Tuning a nanobody against an anti-sigma factor antagonist

A surface that mixes oily side chains, charges and the edge of a strand poses a chemical problem: a binder must cover the hydrocarbon without stranding polar groups away from water. The anti-sigma factor antagonist from Oceanotoga offers such a site. All structures and outcomes here were computed, with the effect of each sequence change inferred from a prediction of the interface rather than measured.

The target sequence, possibly one domain of the protein: MKCEYEQKLDNKVLLVKISGDFDVYFHKQIKDDLNTAIEREGSRYIILDFKNLNYIDSSGLGSLISLIKNTSSLSKKLCIISPKSNILKIFALTKLDQVLTIFKDYEEALKSYELN

The starting nanobody: QVQLVESGGGSVQAGGSLRLSCAASGQTSSINTTGWFRQAPGKEREGVAALRWSDGKTYYADSVKGRFTVSLDNAKNTVYLQMNSLKPEDTALYYCAARFFKGAVRIDPEYYPYWGQGTQVTVSA

A model of the two together, with the target as the first chain:
């Protein structure tokens, strides 16, 4: 499990690349680290890159919900890019898709936010 | 849960027109985007057109631009596909599909978890 953080577009965007499994073993550390970065950094747009995320369980989903709520409470926008089809199916089955913003890739997210 | 029912399919000669309907029921207030897809015999399912309910933004496959128009009647929870200047190549089983998550208007089938049963469109020379 790995998270890589990158400030982009003159610190307007916090890009977080999440790799491996977002599960009971790692979800709290990922949540705590990301919440700290979201709260500390001035970036108004948080992009979670799920390209290399292979699996998410109920603990990971719970942490993701918490991150969405925290980001919204700070008047920041959060989206997910490049989720694999199995992750999309999990989102639909759990109805989390009703509160998510998802784009195909980074460029689509920028275009949709008018940051290009 | 949402249910999608297509209607309006049929047979028409090349150059003709048809209008398909996708009536949504159930959890319709959660629908973000409705898409139209088609599958011809021996081919993979492909995206045709999509419409985002919140602002009416649309996207069209290149093969149908200028001929097909997607629209929404929000009061009836129904998305339409107006198909003009039909060609034999448009012959397919047409499906509507929906997604709930926010995002750009896309026609990739993998992004749509909720599907109707399909309606047949046949265009003869």
């Amino acid at each position: 499990m790995k998270c890589e953080y990158e400030q982009k577009l003159d610190n307007k965007v916090l890009l977080v690349k999440i790799s491996g499994d977002f599960d009971v073993y790692f979800h709290k550390q990922i949540k705590d680290d990301l919440n700290t970065a979201i709260e500390r950094e001035g970036s108004r747009y948080i992009i979670l890159d799920f390209k290399n995320l292979n699996y998410i369980d109920s603990s990971g989903l719970g942490s993701l919900i918490s991150l969405i709520k925290n980001t919204s409470s700070l008047s920041k926008k959060l989206c997910i890019i490049s989720p694999k089809s199995n992750i999309l199916k999990i989102f639909a089955l759990t109805k989390l898709d009703q509160v998510l913003t998802i784009f195909k890739d980074y460029e689509e997210a920028l275009k949709s936010y008018e940051l290009n | 849960q949402v249910q999608l029912v297509e209607s309006g399919g049929g047979s028409v000669q090349a150059g003709g027109s048809l209008r398909l309907s996708c009536a949504a029921s159930g959890q319709t207030s959660s629908i973000n985007t409705t898409g139209w897809f088609r599958q011809a015999p021996g081919k993979e399912r492909e995206g045709v057109a999509a419409l985002r309910w919140s602002d009416g933004k649309t996207y069209y496959a290149d093969s149908v631009k200028g001929r097909f128009t997607v629209s929404l009647d929000n009061a009836k929870n129904t998305v339409y596909l107006q198909m003009n200047s039909l060609k034999p190549e448009d012959t397919a089983l047409y499906y509507c599909a929906a997604r709930f998550f926010k995002g750009a208007v896309r026609i990739d089938p993998e992004y749509y978890p909720y599907w109707g049963q399909g309606t047949q469109v046949t265009v003869s020379a």

Numbering is sequential along each chain, with no antibody scheme applied. The nanobody engaged the target mainly through its third binding loop, CDR3, which lay along the strand containing target Ile102 and reached the helical residues Leu88, Ala92, Asp97 and Gln98. Each mutant was built on and compared with the best design so far, called the reference, which was initially the starting nanobody.

The first mutant, Ser30Arg in CDR1, left predicted affinity essentially unchanged. Serine had only grazed target Gln98, whereas arginine lay against it and formed a hydrogen bond. Such a bond may merely replace one with water. The edit was not kept.

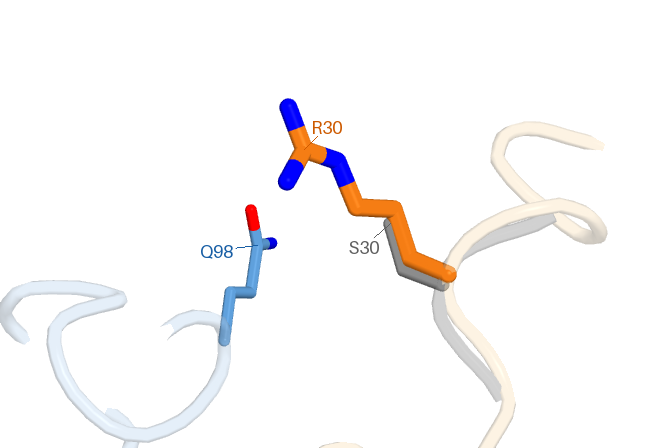
Ser30Arg beside target Gln98, with the old side chain gray, the new one orange and target residues blue. Throughout, dashed lines are the polar contacts of just the one model drawn; the text follows the consensus of the predictions, so the two can differ.

With Phe101Tyr in CDR3, predicted affinity decreased. Both rings rested against target Leu88, Asp97, Leu100 and Ile102, and both residues made a backbone hydrogen bond with Asp97. The contacts do not explain the loss, though the added hydroxyl may have been awkward to accommodate. Phe101 stayed.

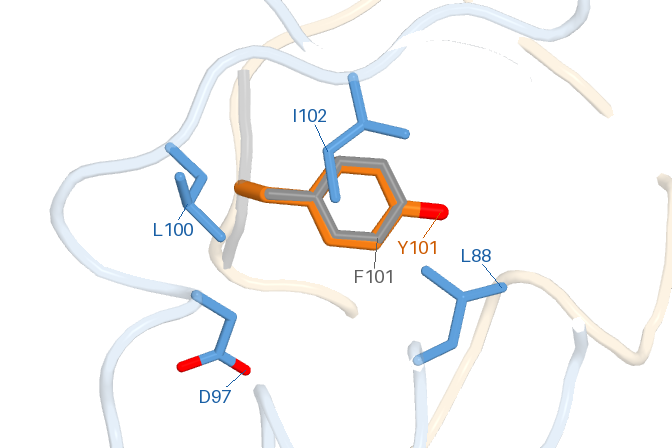
Phe101Tyr with target Leu88, Asp97, Leu100 and Ile102.

The neighbouring edit Phe100Met was predicted to bind more tightly. Methionine touched target Asp97 and Gln98, just as phenylalanine had. Its flexible chain may have fitted them better, but the contacts show no clear cause. This mutant became the reference.

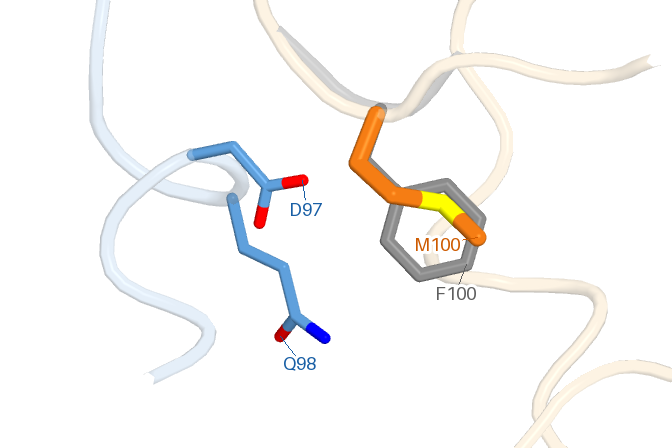
Phe100Met with target Asp97 and Gln98.

Combining Phe101Ile, Ala104Asn and Arg106Asn in CDR3 made predicted affinity much lower. Isoleucine retained target Asp97 and Ile102 but lost Leu88 and Leu100. Residue 104 traded target Glu108 for Phe103, and residue 106 lost its salt bridge to Glu108 and all steady contact. Binder Tyr114 gained a hydrogen bond to target Asp97. No single edit could be blamed, and all were discarded.

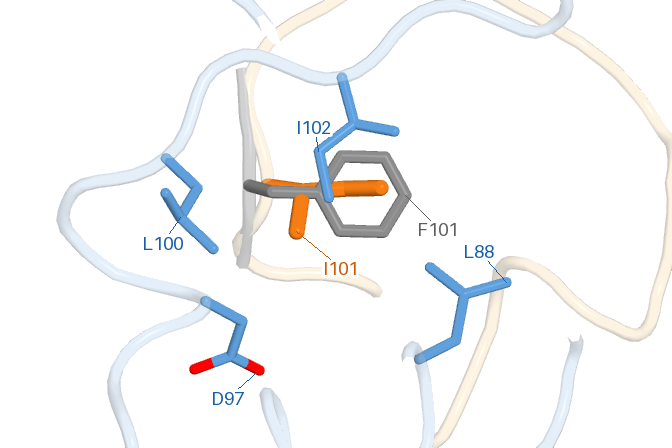
Phe101Ile with target Leu88, Asp97, Leu100 and Ile102.

Lys102Arg, also in CDR3, made no appreciable difference to predicted affinity. Lysine lay against target Thr101 while its backbone hydrogen-bonded to target Leu100 and Ile102. Arginine preserved this and added hydrogen bonds to target Thr101 and the Val99 backbone. The shared backbone pairing probably mattered more than the side-chain tip. Lysine was retained.

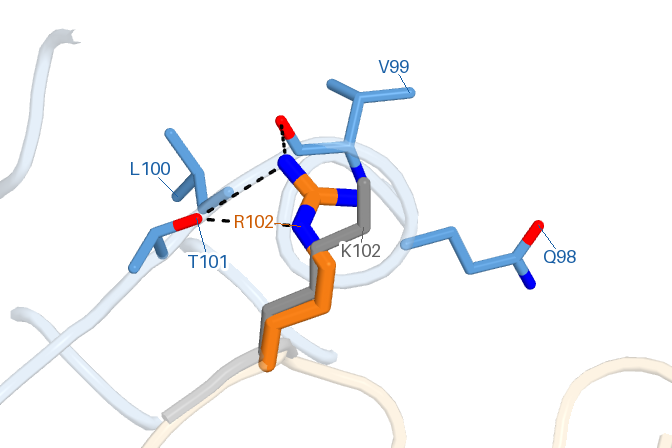
Lys102Arg with target Gln98, Val99, Leu100 and Thr101.

Predicted affinity fell sharply with Phe101Arg. The model could not place this mutant reliably, so its contacts are unknown. A long, charged side chain plausibly suited the space among target Leu88, Leu100 and Ile102 poorly, even with Asp97 nearby. The reference stood.

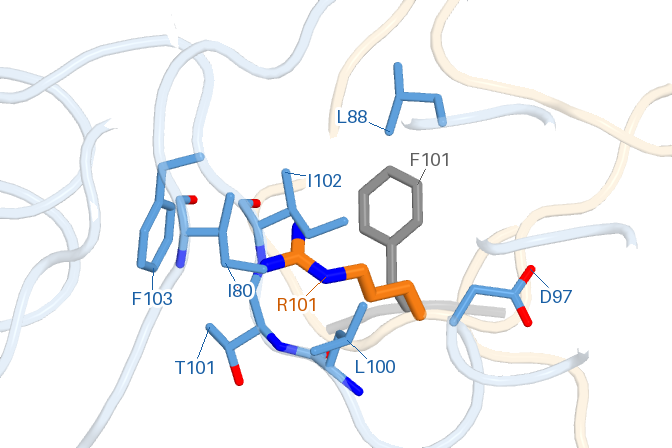
Phe101Arg laid onto the earlier design's pose, with target residues including Leu88, Asp97, Leu100 and Ile102.

Phe101His increased predicted affinity. Histidine touched target Asp97 and Ile102, giving up Leu88, Leu100 and the backbone bond to Asp97. Fewer contacts thus accompanied a better result, perhaps because a smaller, polar ring suited the boundary between an acid and a hydrophobic patch. The reference now carried Met100 and His101.

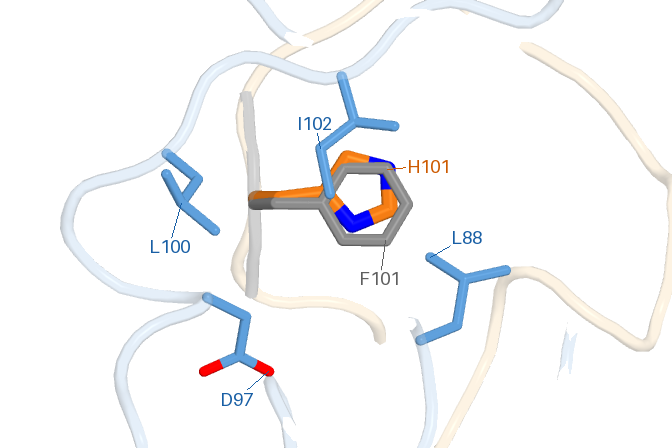
Phe101His with target Leu88, Asp97, Leu100 and Ile102.

The Arg106Trp mutant was predicted to bind far more weakly. Arginine had formed a salt bridge with target Glu108 while lying against the like-charged Lys104. Tryptophan touched both without pairing with either charge, and binder Tyr111 picked up target Pro83. A bulky ring may have sat badly on this charged surface. It was dropped.

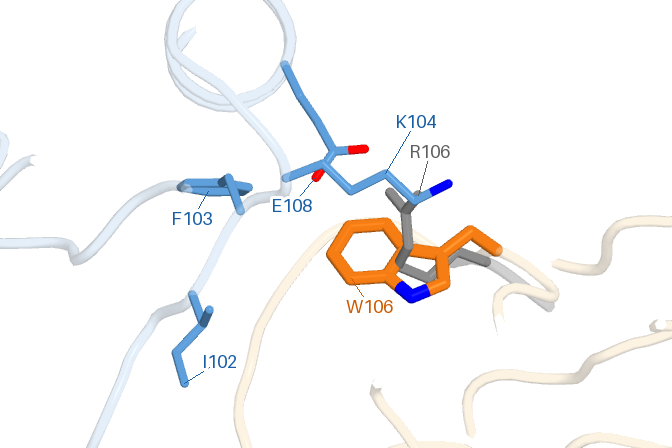
Arg106Trp with target Ile102, Phe103, Lys104 and Glu108.

For Met100Gln, His101Phe and Arg106Asn together, predicted affinity was lower. Glutamine hydrogen-bonded to target Gln98 but left Asp97. Phenylalanine regained target Leu88 and the backbone bond to Asp97, while asparagine made no lasting contact. Undoing the earlier histidine gain may have contributed, although the edits were not separated. None was kept.

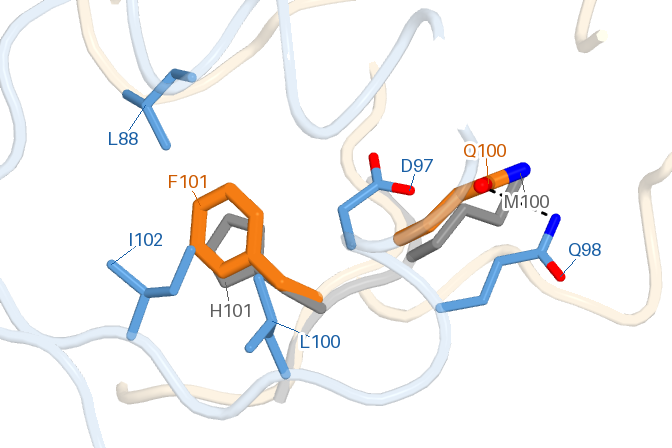
His101Phe and Met100Gln with target Leu88, Asp97, Gln98, Leu100 and Ile102.

Predicted affinity held steady with Ser30Asn. In this reference serine already rested against target Gln98, and asparagine did likewise. As with arginine, this CDR1 position seemed tolerant of polar replacements. Serine remained.

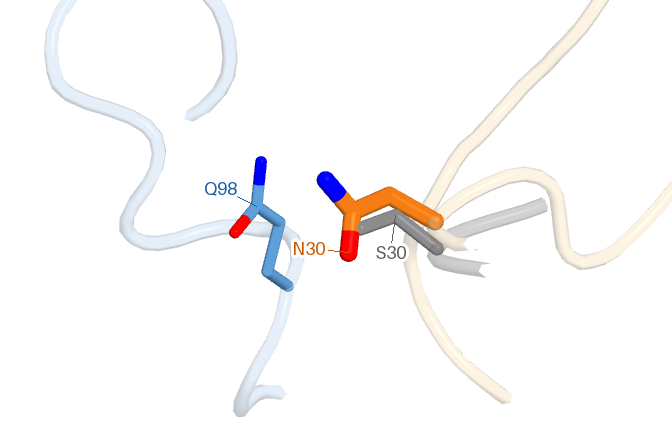
Ser30Asn beside target Gln98.

Arg106Asn alone was predicted to bind about as tightly as the reference. The salt bridge to target Glu108 vanished, as did the contact with Lys104, and binder Ala104 now touched target Phe103. Attraction to the glutamate may have been offset by repulsion from the lysine. This suggests that tryptophan's penalty came from its bulk, and that the triple mutants containing Asn106 suffered mainly from their other edits. The reference was unchanged.

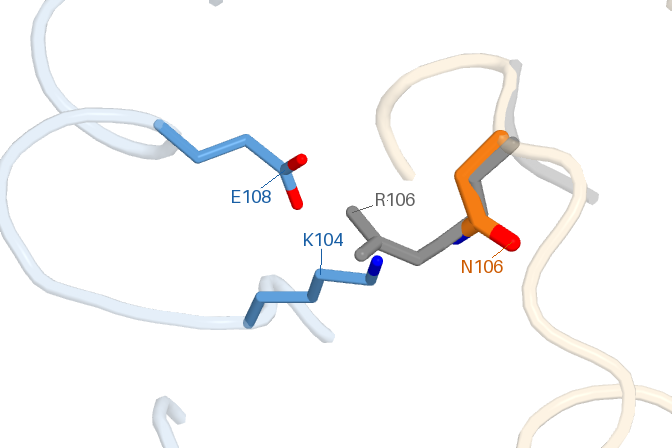
Arg106Asn with target Lys104 and Glu108.

His101Trp caused a large decrease in predicted affinity. Tryptophan added target Leu88, Leu100 and the Asp97 backbone bond to histidine's contacts, and binder Tyr114 reached target Ala92. The large ring may have crowded the site despite touching more of it. Histidine stayed.

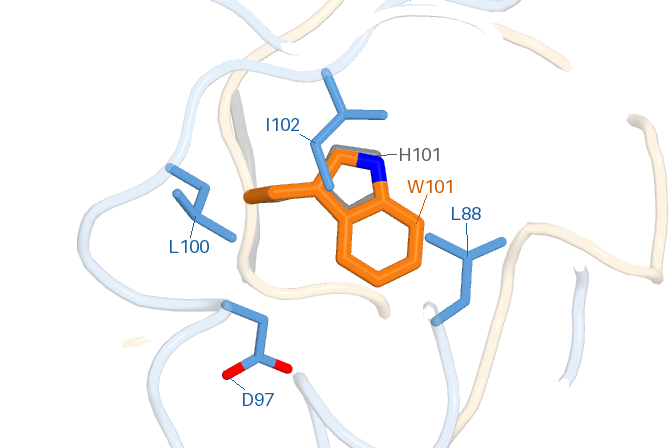
His101Trp with target Leu88, Asp97, Leu100 and Ile102.

A mutant carrying Ser30Thr, Gly103Phe and Tyr111Ile had much lower predicted affinity. No dependable binding arrangement emerged. In the reference, binder Ser30 met target Gln98, while in CDR3 Gly103 skimmed target Ile102 and Phe103, and Tyr111 covered target Leu88. Crowding at the glycine or loss of the tyrosine ring could each have been responsible. All three edits were set aside.

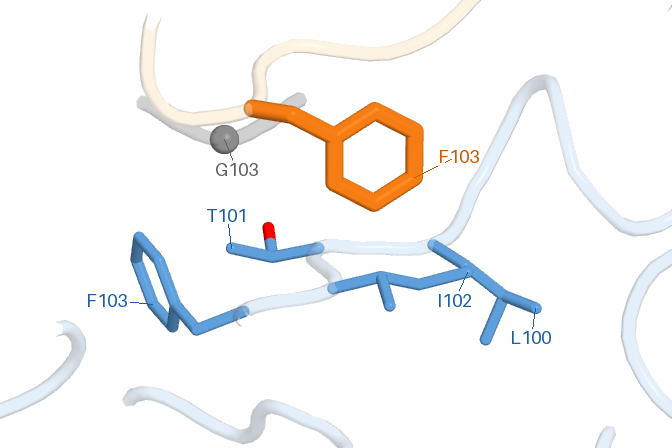
Gly103Phe laid onto the earlier design's pose, with target Leu100, Thr101, Ile102 and Phe103.

With His101Ser, predicted affinity was about the same. Serine kept the contacts with target Asp97 and Ile102. Hydrogen bonds also appeared from binder Arg99 to the target Ile102 backbone and from binder Glu110 to target Ser85. A ring therefore seemed unnecessary here, although these new bonds may have compensated for its removal. Histidine was carried forward.

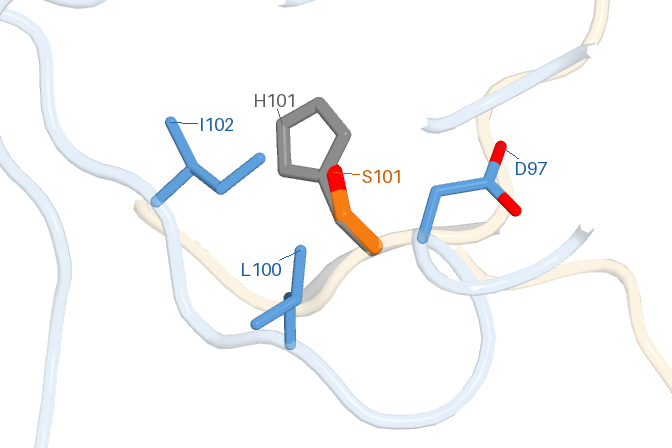
His101Ser with target Asp97, Leu100 and Ile102.

The CDR3 edits Met100Phe, Arg106Thr and Glu110Thr together increased predicted affinity. Phenylalanine occupied methionine's place against target Asp97 and Gln98, and Thr106 gave up steady contact. Thr110 brushed target Ser85 and Leu88, where glutamate had brushed Leu88. The His101 backbone and Tyr114 of the binder both gained hydrogen bonds to target Asp97. Shedding two charged side chains may have let the loop settle, but no edit can be credited alone, especially as methionine had earlier outperformed phenylalanine. This became the reference.

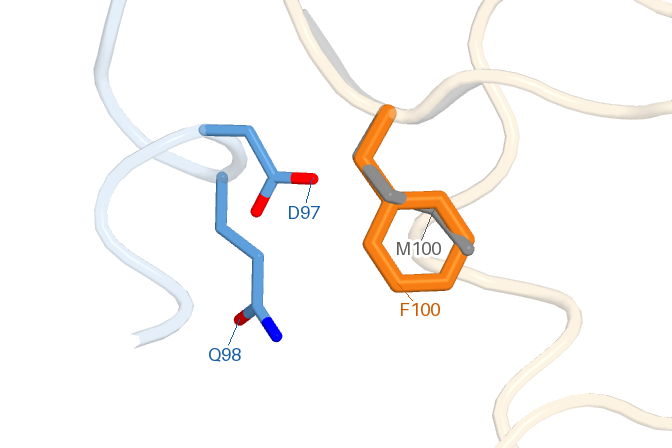
Met100Phe with target Asp97 and Gln98.

Gln27Leu, Phe100Tyr and Gly103Ala in combination were predicted to bind much more weakly. The mutant's position on the target was too uncertain to interpret. Leucine could not reproduce the side-chain hydrogen bonding available to Gln27, a CDR1 partner of target Gln98. Tyrosine added a hydroxyl to the ring beside target Asp97 and Gln98, and alanine added bulk near the target strand. The cause remained unresolved, and the reference was retained.

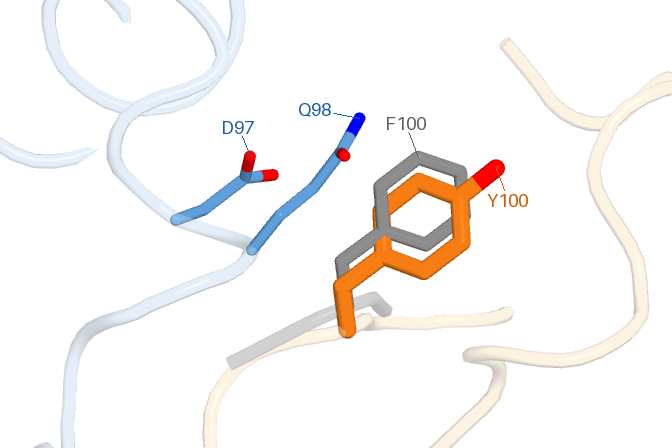
Phe100Tyr with target Asp97 and Gln98.

Tyr111Met lowered predicted affinity steeply. Tyrosine had covered target Leu88, whereas methionine lay against target Ile102, Phe103 and Lys104. Binder Asp108 gained a salt bridge to target Lys104 and binder Tyr114 bonded to the target Ala92 backbone, but both His101 and Tyr114 lost their hydrogen bonds to target Asp97. The tyrosine ring apparently helped hold the loop in position, and it stayed.

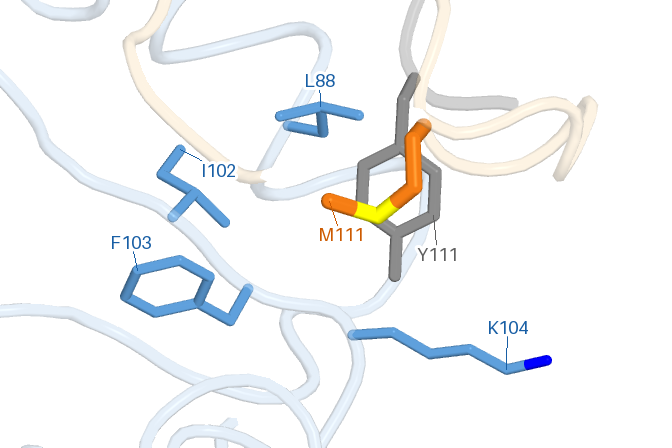
Tyr111Met with target Leu88, Ile102, Phe103 and Lys104.

The best design overall differed from the start by Phe101His, Arg106Thr and Glu110Thr, with position 100 back at phenylalanine. Its interface was confidently modelled, and its predicted affinity was far higher than the starting nanobody's.

The final sequence: QVQLVESGGGSVQAGGSLRLSCAASGQTSSINTTGWFRQAPGKEREGVAALRWSDGKTYYADSVKGRFTVSLDNAKNTVYLQMNSLKPEDTALYYCAARFHKGAVTIDPTYYPYWGQGTQVTVSA

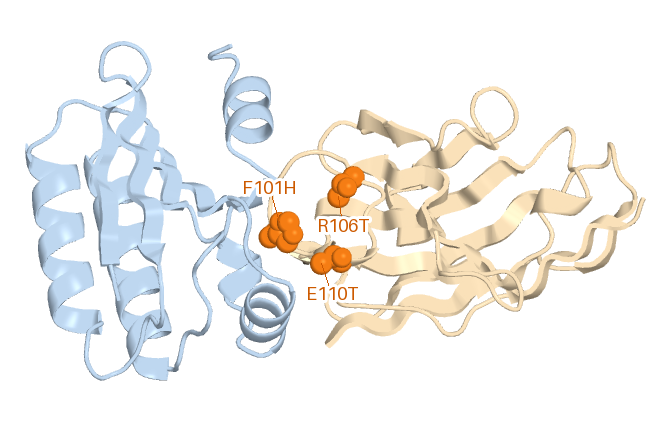
The final complex, with the target pale blue, the binder pale orange and side chains that differ from the start as orange spheres.

The predictions favored a CDR3 that paired the backbone of residue 102, lysine or arginine, with target Leu100 and Ile102, and that hydrogen-bonded to target Asp97 through the residue 101 backbone and Tyr114. They favored histidine or serine at binder position 101, methionine or phenylalanine at 100 against target Asp97 and Gln98, and tyrosine at 111 over target Leu88. Binder Gln27 and Ser30 beside target Gln98, Ala104 against target Glu108 and Pro113 against target Ala92 completed the interface. A small, neutral polar residue sufficed at binder position 106, with no salt bridge needed. The predictions disfavored tyrosine, tryptophan or arginine at binder position 101, tryptophan at 106 and methionine at 111. Binder Gly103 also seemed safest left alone, although it was only ever replaced alongside other edits.